Designing a minibinder against HybE

The target is HybE, a [NiFe]-hydrogenase assembly chaperone from Methylocystis echinoides.

Target sequence: MNDDAARAIGAQLAEIYRRIWTVSMRDVPICNAALEVEAVGFRAYGRAAVGIVLTPWFMNLVIVDSVRESNLPAGIGAMTSVALPAGEVECVGAWLDGFGLLRACSLFSPMFDFAEMAVARTVAEEAMKALFVRPPGSESPDSPAGVGRRALLTGRLRHDEEILS

Starting binder: QKKQEMVKEFYEKQQKETKEHRKEFREILKDIMDDNPESRRSSPRRLLKLIKKYQPLMNKFDIKINKLINQ

Backbone model:
């Protein structure tokens, strides 16, 4: 998984949810019609794409593994813990028609506190920043800056960089 | 038609049960949108705490709405 592939996954999810919005959800009172569908901050993290999907009825953190099985396992509704830089979040497995299996953590629903799309986007951007900030001393007392650069200088951590979180 | 009624019942229950979550989030939202450096510095930590506190409730409703949409 790279950042370009993650952004493409975000765009694909946004297109699918936009179709759900226009075909199925426009008349549903849960929806804030001042909002639209948008993918925010999708990036690669380990073997997964991680980002936020905004819709008129939810703001969800979404996690998509790079290896998506064609046969649907009984993962729908399953609770799993996902390790992000800021700590663990619990996610729920969901199947999305035309896409496949994803995992989601519901951040906010319903969406009526967002008067306009720009507000919702700003909150999603802040949430992504918050989720990707590694707290000082979470696993290491060492300086958080330049850990990868130190590993490059020593060369020893390169053999361990293959492990996914 | 039955799907519309089921979704309406879902929305009414969601509105009632998420009231405290939305109230707490609204306080954080105000600080996120404010240019006060002290408020913004604490906002990521408060947002994470809120997310973790309400995960069971929020994820419960996400499961339900996904089932309704896929029906």

All structures and binding changes here come from a computational model of the interface, not from measurement.

The starting binder is our first reference. Do tyrosine in place of Phe25 and isoleucine in place of Asn70 improve or worsen binding? Phe25 rests against target Phe108, Phe114 and Val123, while Asn70 hydrogen-bonds to target Trp95's backbone. They worsen predicted binding. Tyr25 keeps only Phe108, and Ile70 merely grazes Trp95. Either a hydroxyl in a nonpolar patch or the lost hydrogen bond could be responsible.

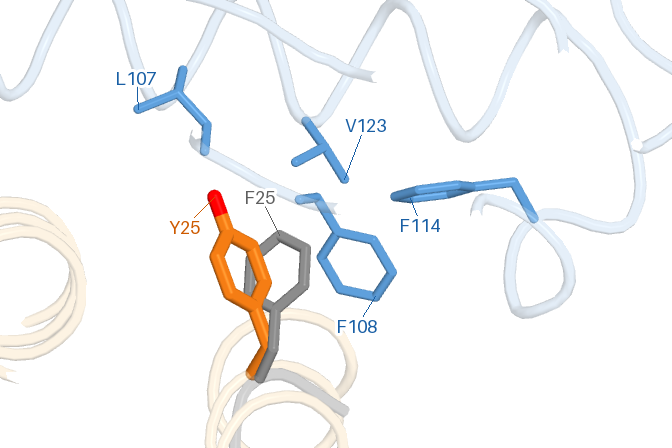
Tyrosine (orange) in place of Phe25 (gray), with target Phe108, Phe114 and Val123 (blue). In every panel, a dashed line is a polar contact in that particular model; the text follows the consensus of the predictions, so the two can differ.

Do phenylalanine in place of Gln14 and glutamine in place of Leu47 reduce binding? Gln14 hydrogen-bonds to target Ser109 and touches Pro110; Leu47 meets target Ala127. Yes, predicted binding falls sharply. Both keep their neighbours, and Gln47 bonds to target Val123's backbone, but Phe14 cannot bond to Ser109. That may hurt, as may contacts lost with target Ile30 and Thr122.

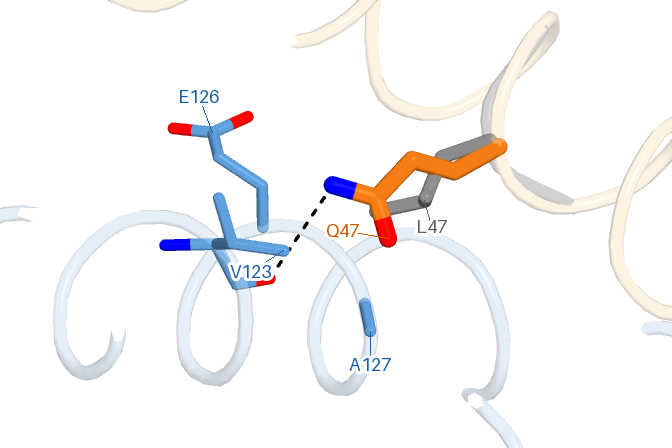
Glutamine in place of Leu47, old binder overlaid on the new pose, with target Val123 and Ala127.

What happens to complex formation with valine in place of Phe25 and arginine in place of Leu47? The originals cover target Phe108, Phe114, Val123 and Ala127. It is predicted to be strongly disfavoured. Arg47 gains a salt bridge to target Glu126, but Val25 reaches only Phe108, probably leaving the hydrophobic patch underfilled.

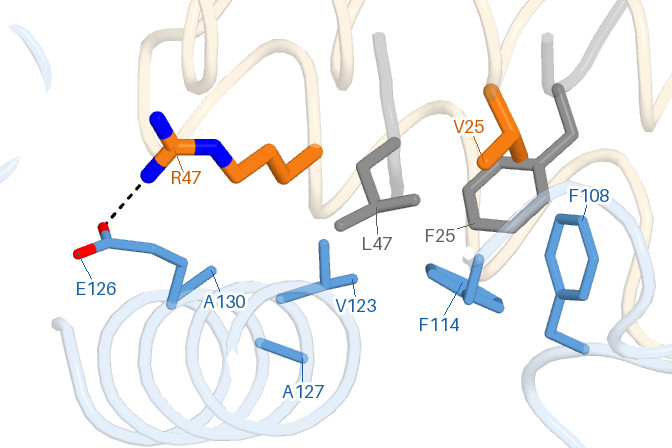
Valine in place of Phe25 and arginine in place of Leu47, with target Phe108, Phe114 and Glu126.

Is binding better or worse with phenylalanine in place of Arg22, which lies against target Phe108 and Pro110? Much worse, the model predicts. Phe22 keeps both contacts and adds target Asp113, while binder Phe10 leaves target Ile30. A rigid, greasy ring may sit poorly beside that aspartate.

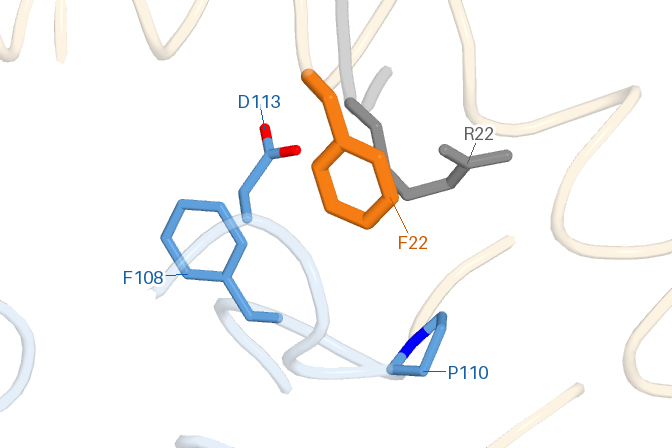
Phenylalanine in place of Arg22, with target Phe108, Pro110 and Asp113.

Does aspartate in place of Asn59 weaken binding? Asn59 hydrogen-bonds to the target backbone at Glu90 and Ser106 and touches Val92. Yes, the predicted loss is large. Asp59 retains only the Ser106 bond. An amide both donates and accepts hydrogen bonds, whereas a carboxylate only accepts, which probably breaks the bridge between these strands.

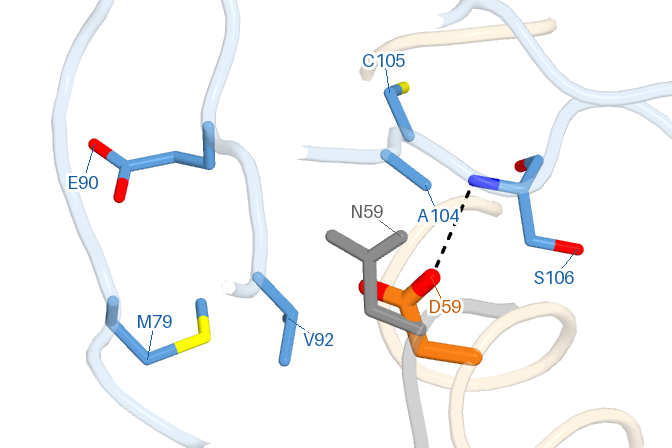
Aspartate in place of Asn59, with target Glu90, Val92 and Ser106.

How does leucine in place of Ile51, which contacts target Leu107, affect complex formation? It is predicted to be disfavoured. Leu51 still meets Leu107, so the contacts offer no explanation, although isoleucine's branching may fit better.

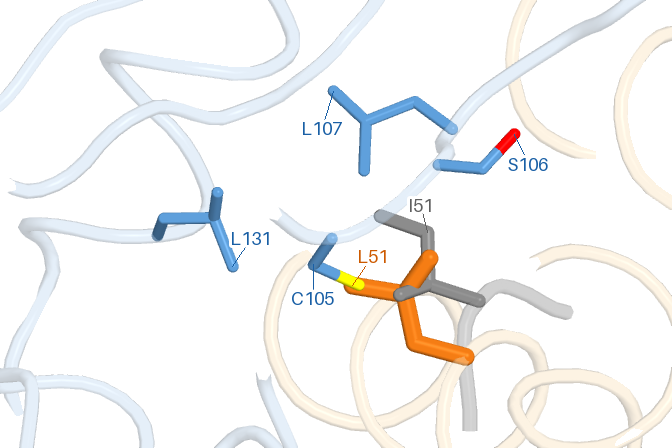
Leucine in place of Ile51, with target Cys105, Leu107 and Leu131.

Does lysine in place of Gln15, which only brushes target Pro110 and Phe112, help or harm binding? It improves predicted binding, and this mutant becomes the reference. Lys15 has no lasting target contact, but the binder shifts: its Tyr11 reaches target Pro110, its Arg22 meets target Asp113, and its Gln14 bonds to target Ser109's backbone instead of the side chain. Some other contacts vanish, and the benefit seems indirect.

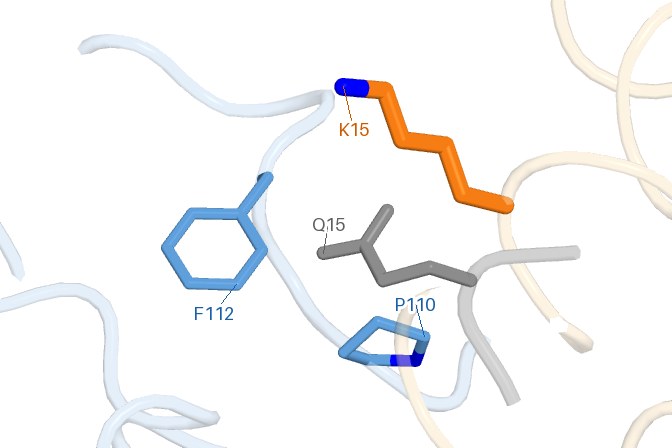
Lysine in place of Gln15, with target Pro110 and Phe112.

Does isoleucine in place of Arg40, which has no stable target partner, reduce binding? Yes, modelled binding drops. Ile40 finds no partner either, but binder Met33 and Pro44 lose target Thr122 and Glu126, respectively. The mutation may disturb the region where the binder's helices join.

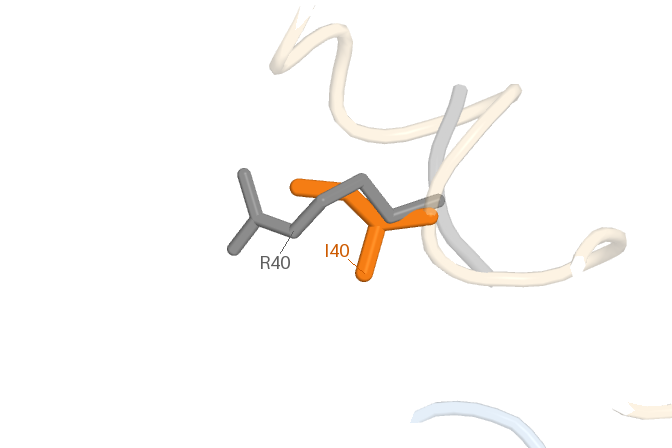
Isoleucine in place of Arg40, with no target residue close enough to draw.

What do valine in place of Ile51 and arginine in place of Asn59 do to complex formation? Ile51 contacts target Leu107, and Asn59 bridges target Glu90 and Ser106. It is predicted to be heavily disfavoured. The binder shifts, Val51 scarcely reaches Leu107, and Arg59 trades the bridge for target Met79 and the backbone of Gly77. Both mutations may contribute.

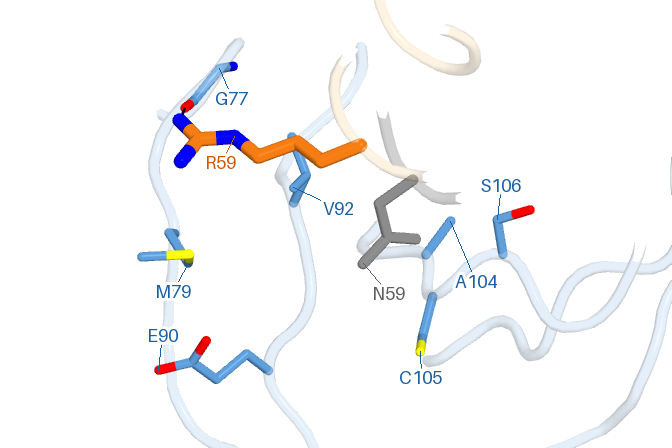
Arginine in place of Asn59, with target Gly77, Met79, Glu90 and Ser106.

Does isoleucine in place of Met58 improve or worsen binding? Met58 lies along target Ser106, Phe108 and Ser109. It greatly worsens predicted binding. Ile58 keeps the first two, but both it and binder Phe61 lose Ser109. Long, flexible methionine probably follows this surface better than a branched side chain.

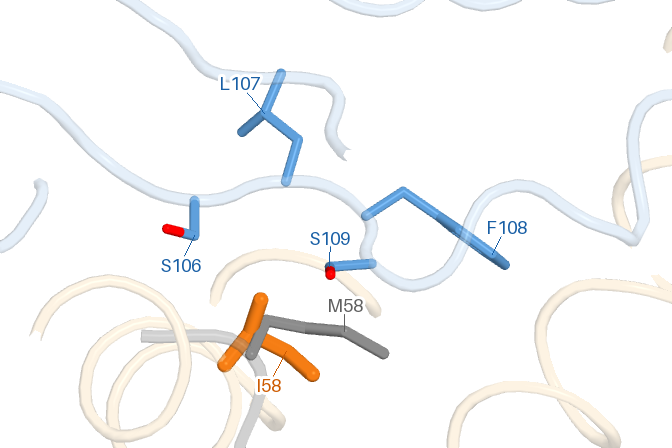
Isoleucine in place of Met58, with target Ser106, Phe108 and Ser109.

Does aspartate in place of Arg22, now resting against target Asp113, reduce binding? No, predicted binding holds, and the reference stays. Asp22 puts like charges together, perhaps offset by binder Gln14 gaining contacts with target Ser109 and Pro110. Given the earlier phenylalanine mutant, polarity may matter more here than the sign of the charge.

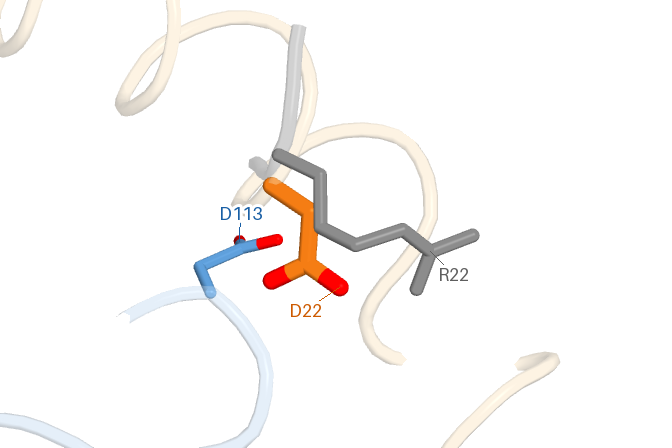
Aspartate in place of Arg22, with target Asp113.

How does complex formation respond to lysine in place of Tyr11 and proline in place of Glu27? Tyr11 touches target Ile30, Pro110 and Phe112; Glu27 has no regular partner. It is predicted to be favoured, and both mutations join the reference. Lys11 lies against target Pro29 and Ile30 and bonds to Pro29's backbone, while binder Phe10 regains Ile30. This grip on the loop may explain the gain, though Pro27, without steady contacts itself, could bend the first helix.

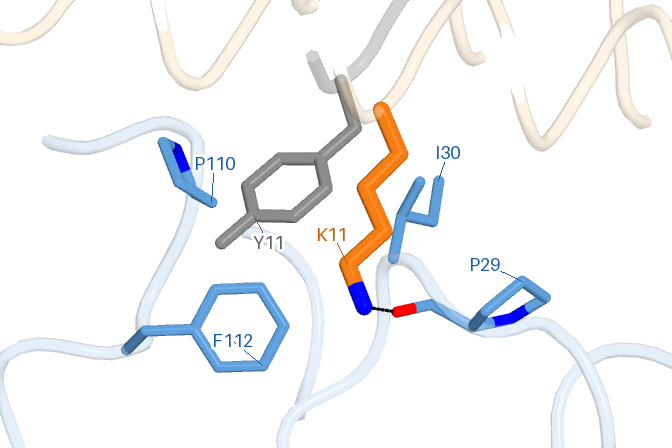
Lysine in place of Tyr11, with target Pro29, Ile30, Pro110 and Phe112.

Is binding better or worse with isoleucine in place of Gln4 and arginine in place of Pro44? Gln4 lacks a consistent contact, and Pro44 touches target Ala130. Neither; the prediction looks neutral, and the reference stands. Ile4 remains unengaged. Arg44 forms a salt bridge with target Glu126 but approaches the target's positive Lys129, so attraction and repulsion may cancel.

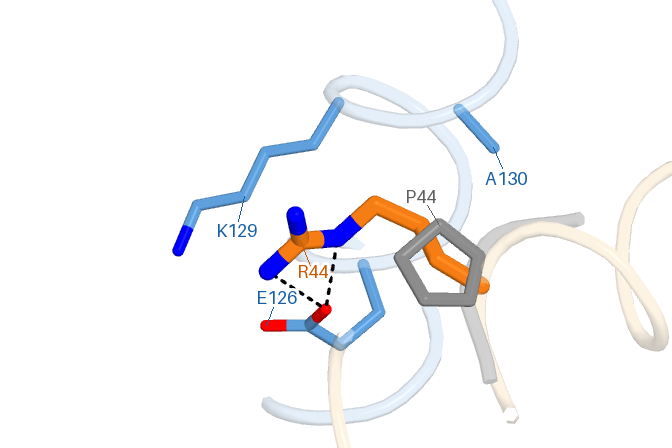
Arginine in place of Pro44, with target Glu126, Lys129 and Ala130.

Do glutamate in place of Lys49 and asparagine in place of Asp62 weaken binding? Only Asp62 engages the target, hydrogen-bonding to its Asn60 and touching Ser106. No, computed binding is about the same, and neither mutation is kept. Glu49 stays free and Asn62 preserves both contacts, suggesting that this bond needs no charge.

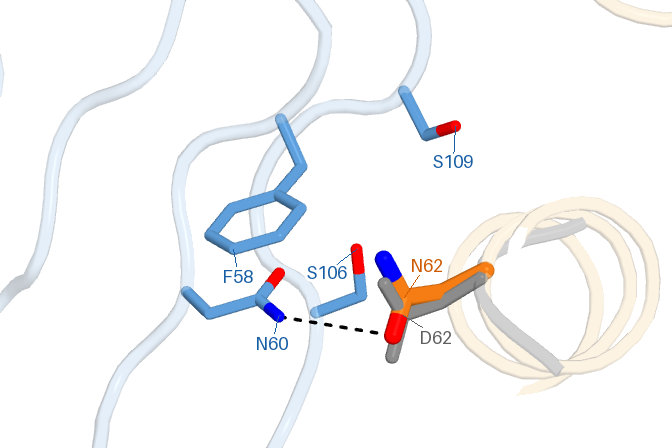
Asparagine in place of Asp62, with target Asn60 and Ser106.

What becomes of complex formation with aspartate in place of Thr18 and glutamine in place of Phe25? Thr18 touches target Pro110, and Phe25 meets target Phe108, Asp113, Phe114 and Val123. It is predicted to be strongly disfavoured. Asp18 disengages, Gln25 keeps only Phe108, and binder Lys11 releases target Pro29 and Ile30. Both replacements are probably too polar for this surface.

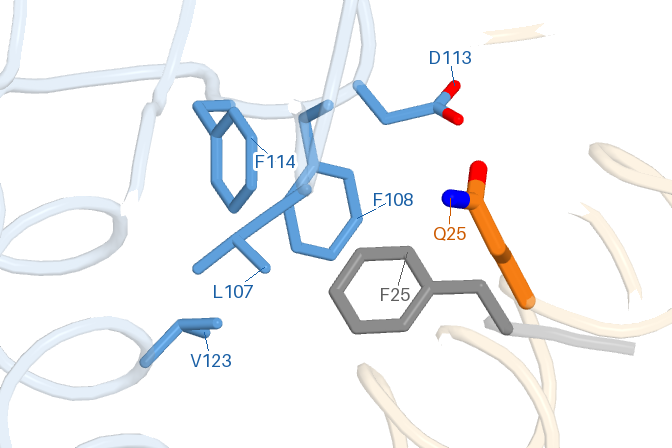
Glutamine in place of Phe25, with target Phe108, Asp113, Phe114 and Val123.

Does glutamate in place of Arg45, which makes no persistent target contact, improve or worsen binding? Neither; it is predicted to be neutral and is not kept. Glu45 also lacks a partner, which probably explains why reversing the charge matters little.

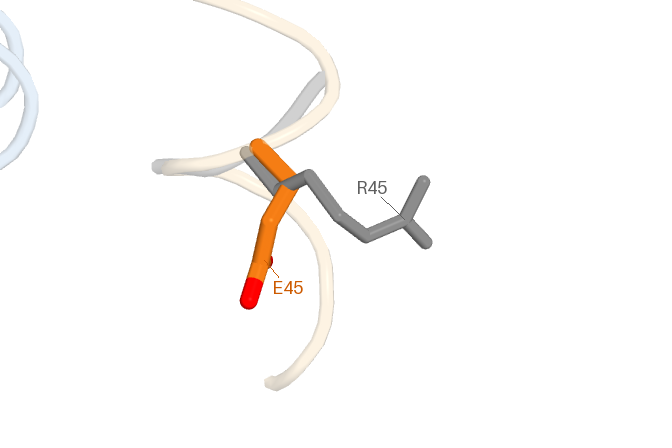
Glutamate in place of Arg45, with no target residue close enough to draw.

The best design carries lysine in place of Tyr11, lysine in place of Gln15 and proline in place of Glu27. It is predicted to bind far better than the starting binder, through a confidently modelled interface.

Its sequence: QKKQEMVKEFKEKQKKETKEHRKEFRPILKDIMDDNPESRRSSPRRLLKLIKKYQPLMNKFDIKINKLINQ

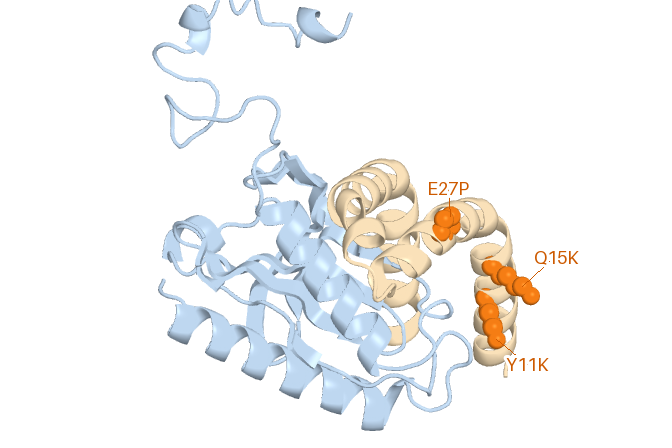
The whole final complex, with the target pale blue, the binder pale orange and the mutated side chains as orange spheres.

Against HybE, the predictions favour a closely fitted hydrophobic centre: binder Phe25 on target Phe108, Phe114 and Val123, binder Ile51 on target Leu107, and flexible binder Met58 along target Ser106 to Ser109. Beside it, they favour an amide at binder position 59, bridging the target backbone at Glu90 and Ser106, and hydrogen-bonding side chains at positions 14 and 62 for target Ser109 and Asn60. In the binder's first helix they prefer Lys15, and Lys11 together with Pro27.

They argue against reshaping binder Ile51 or Met58, charging position 59, or making positions 22 or 40 hydrophobic. Phe25 also looks worth keeping, although it is only ever replaced alongside another mutation. Neither mutant with a new salt bridge to target Glu126 comes out ahead, so the predictions favour preserving snug packing and backbone hydrogen bonds over adding charge pairs.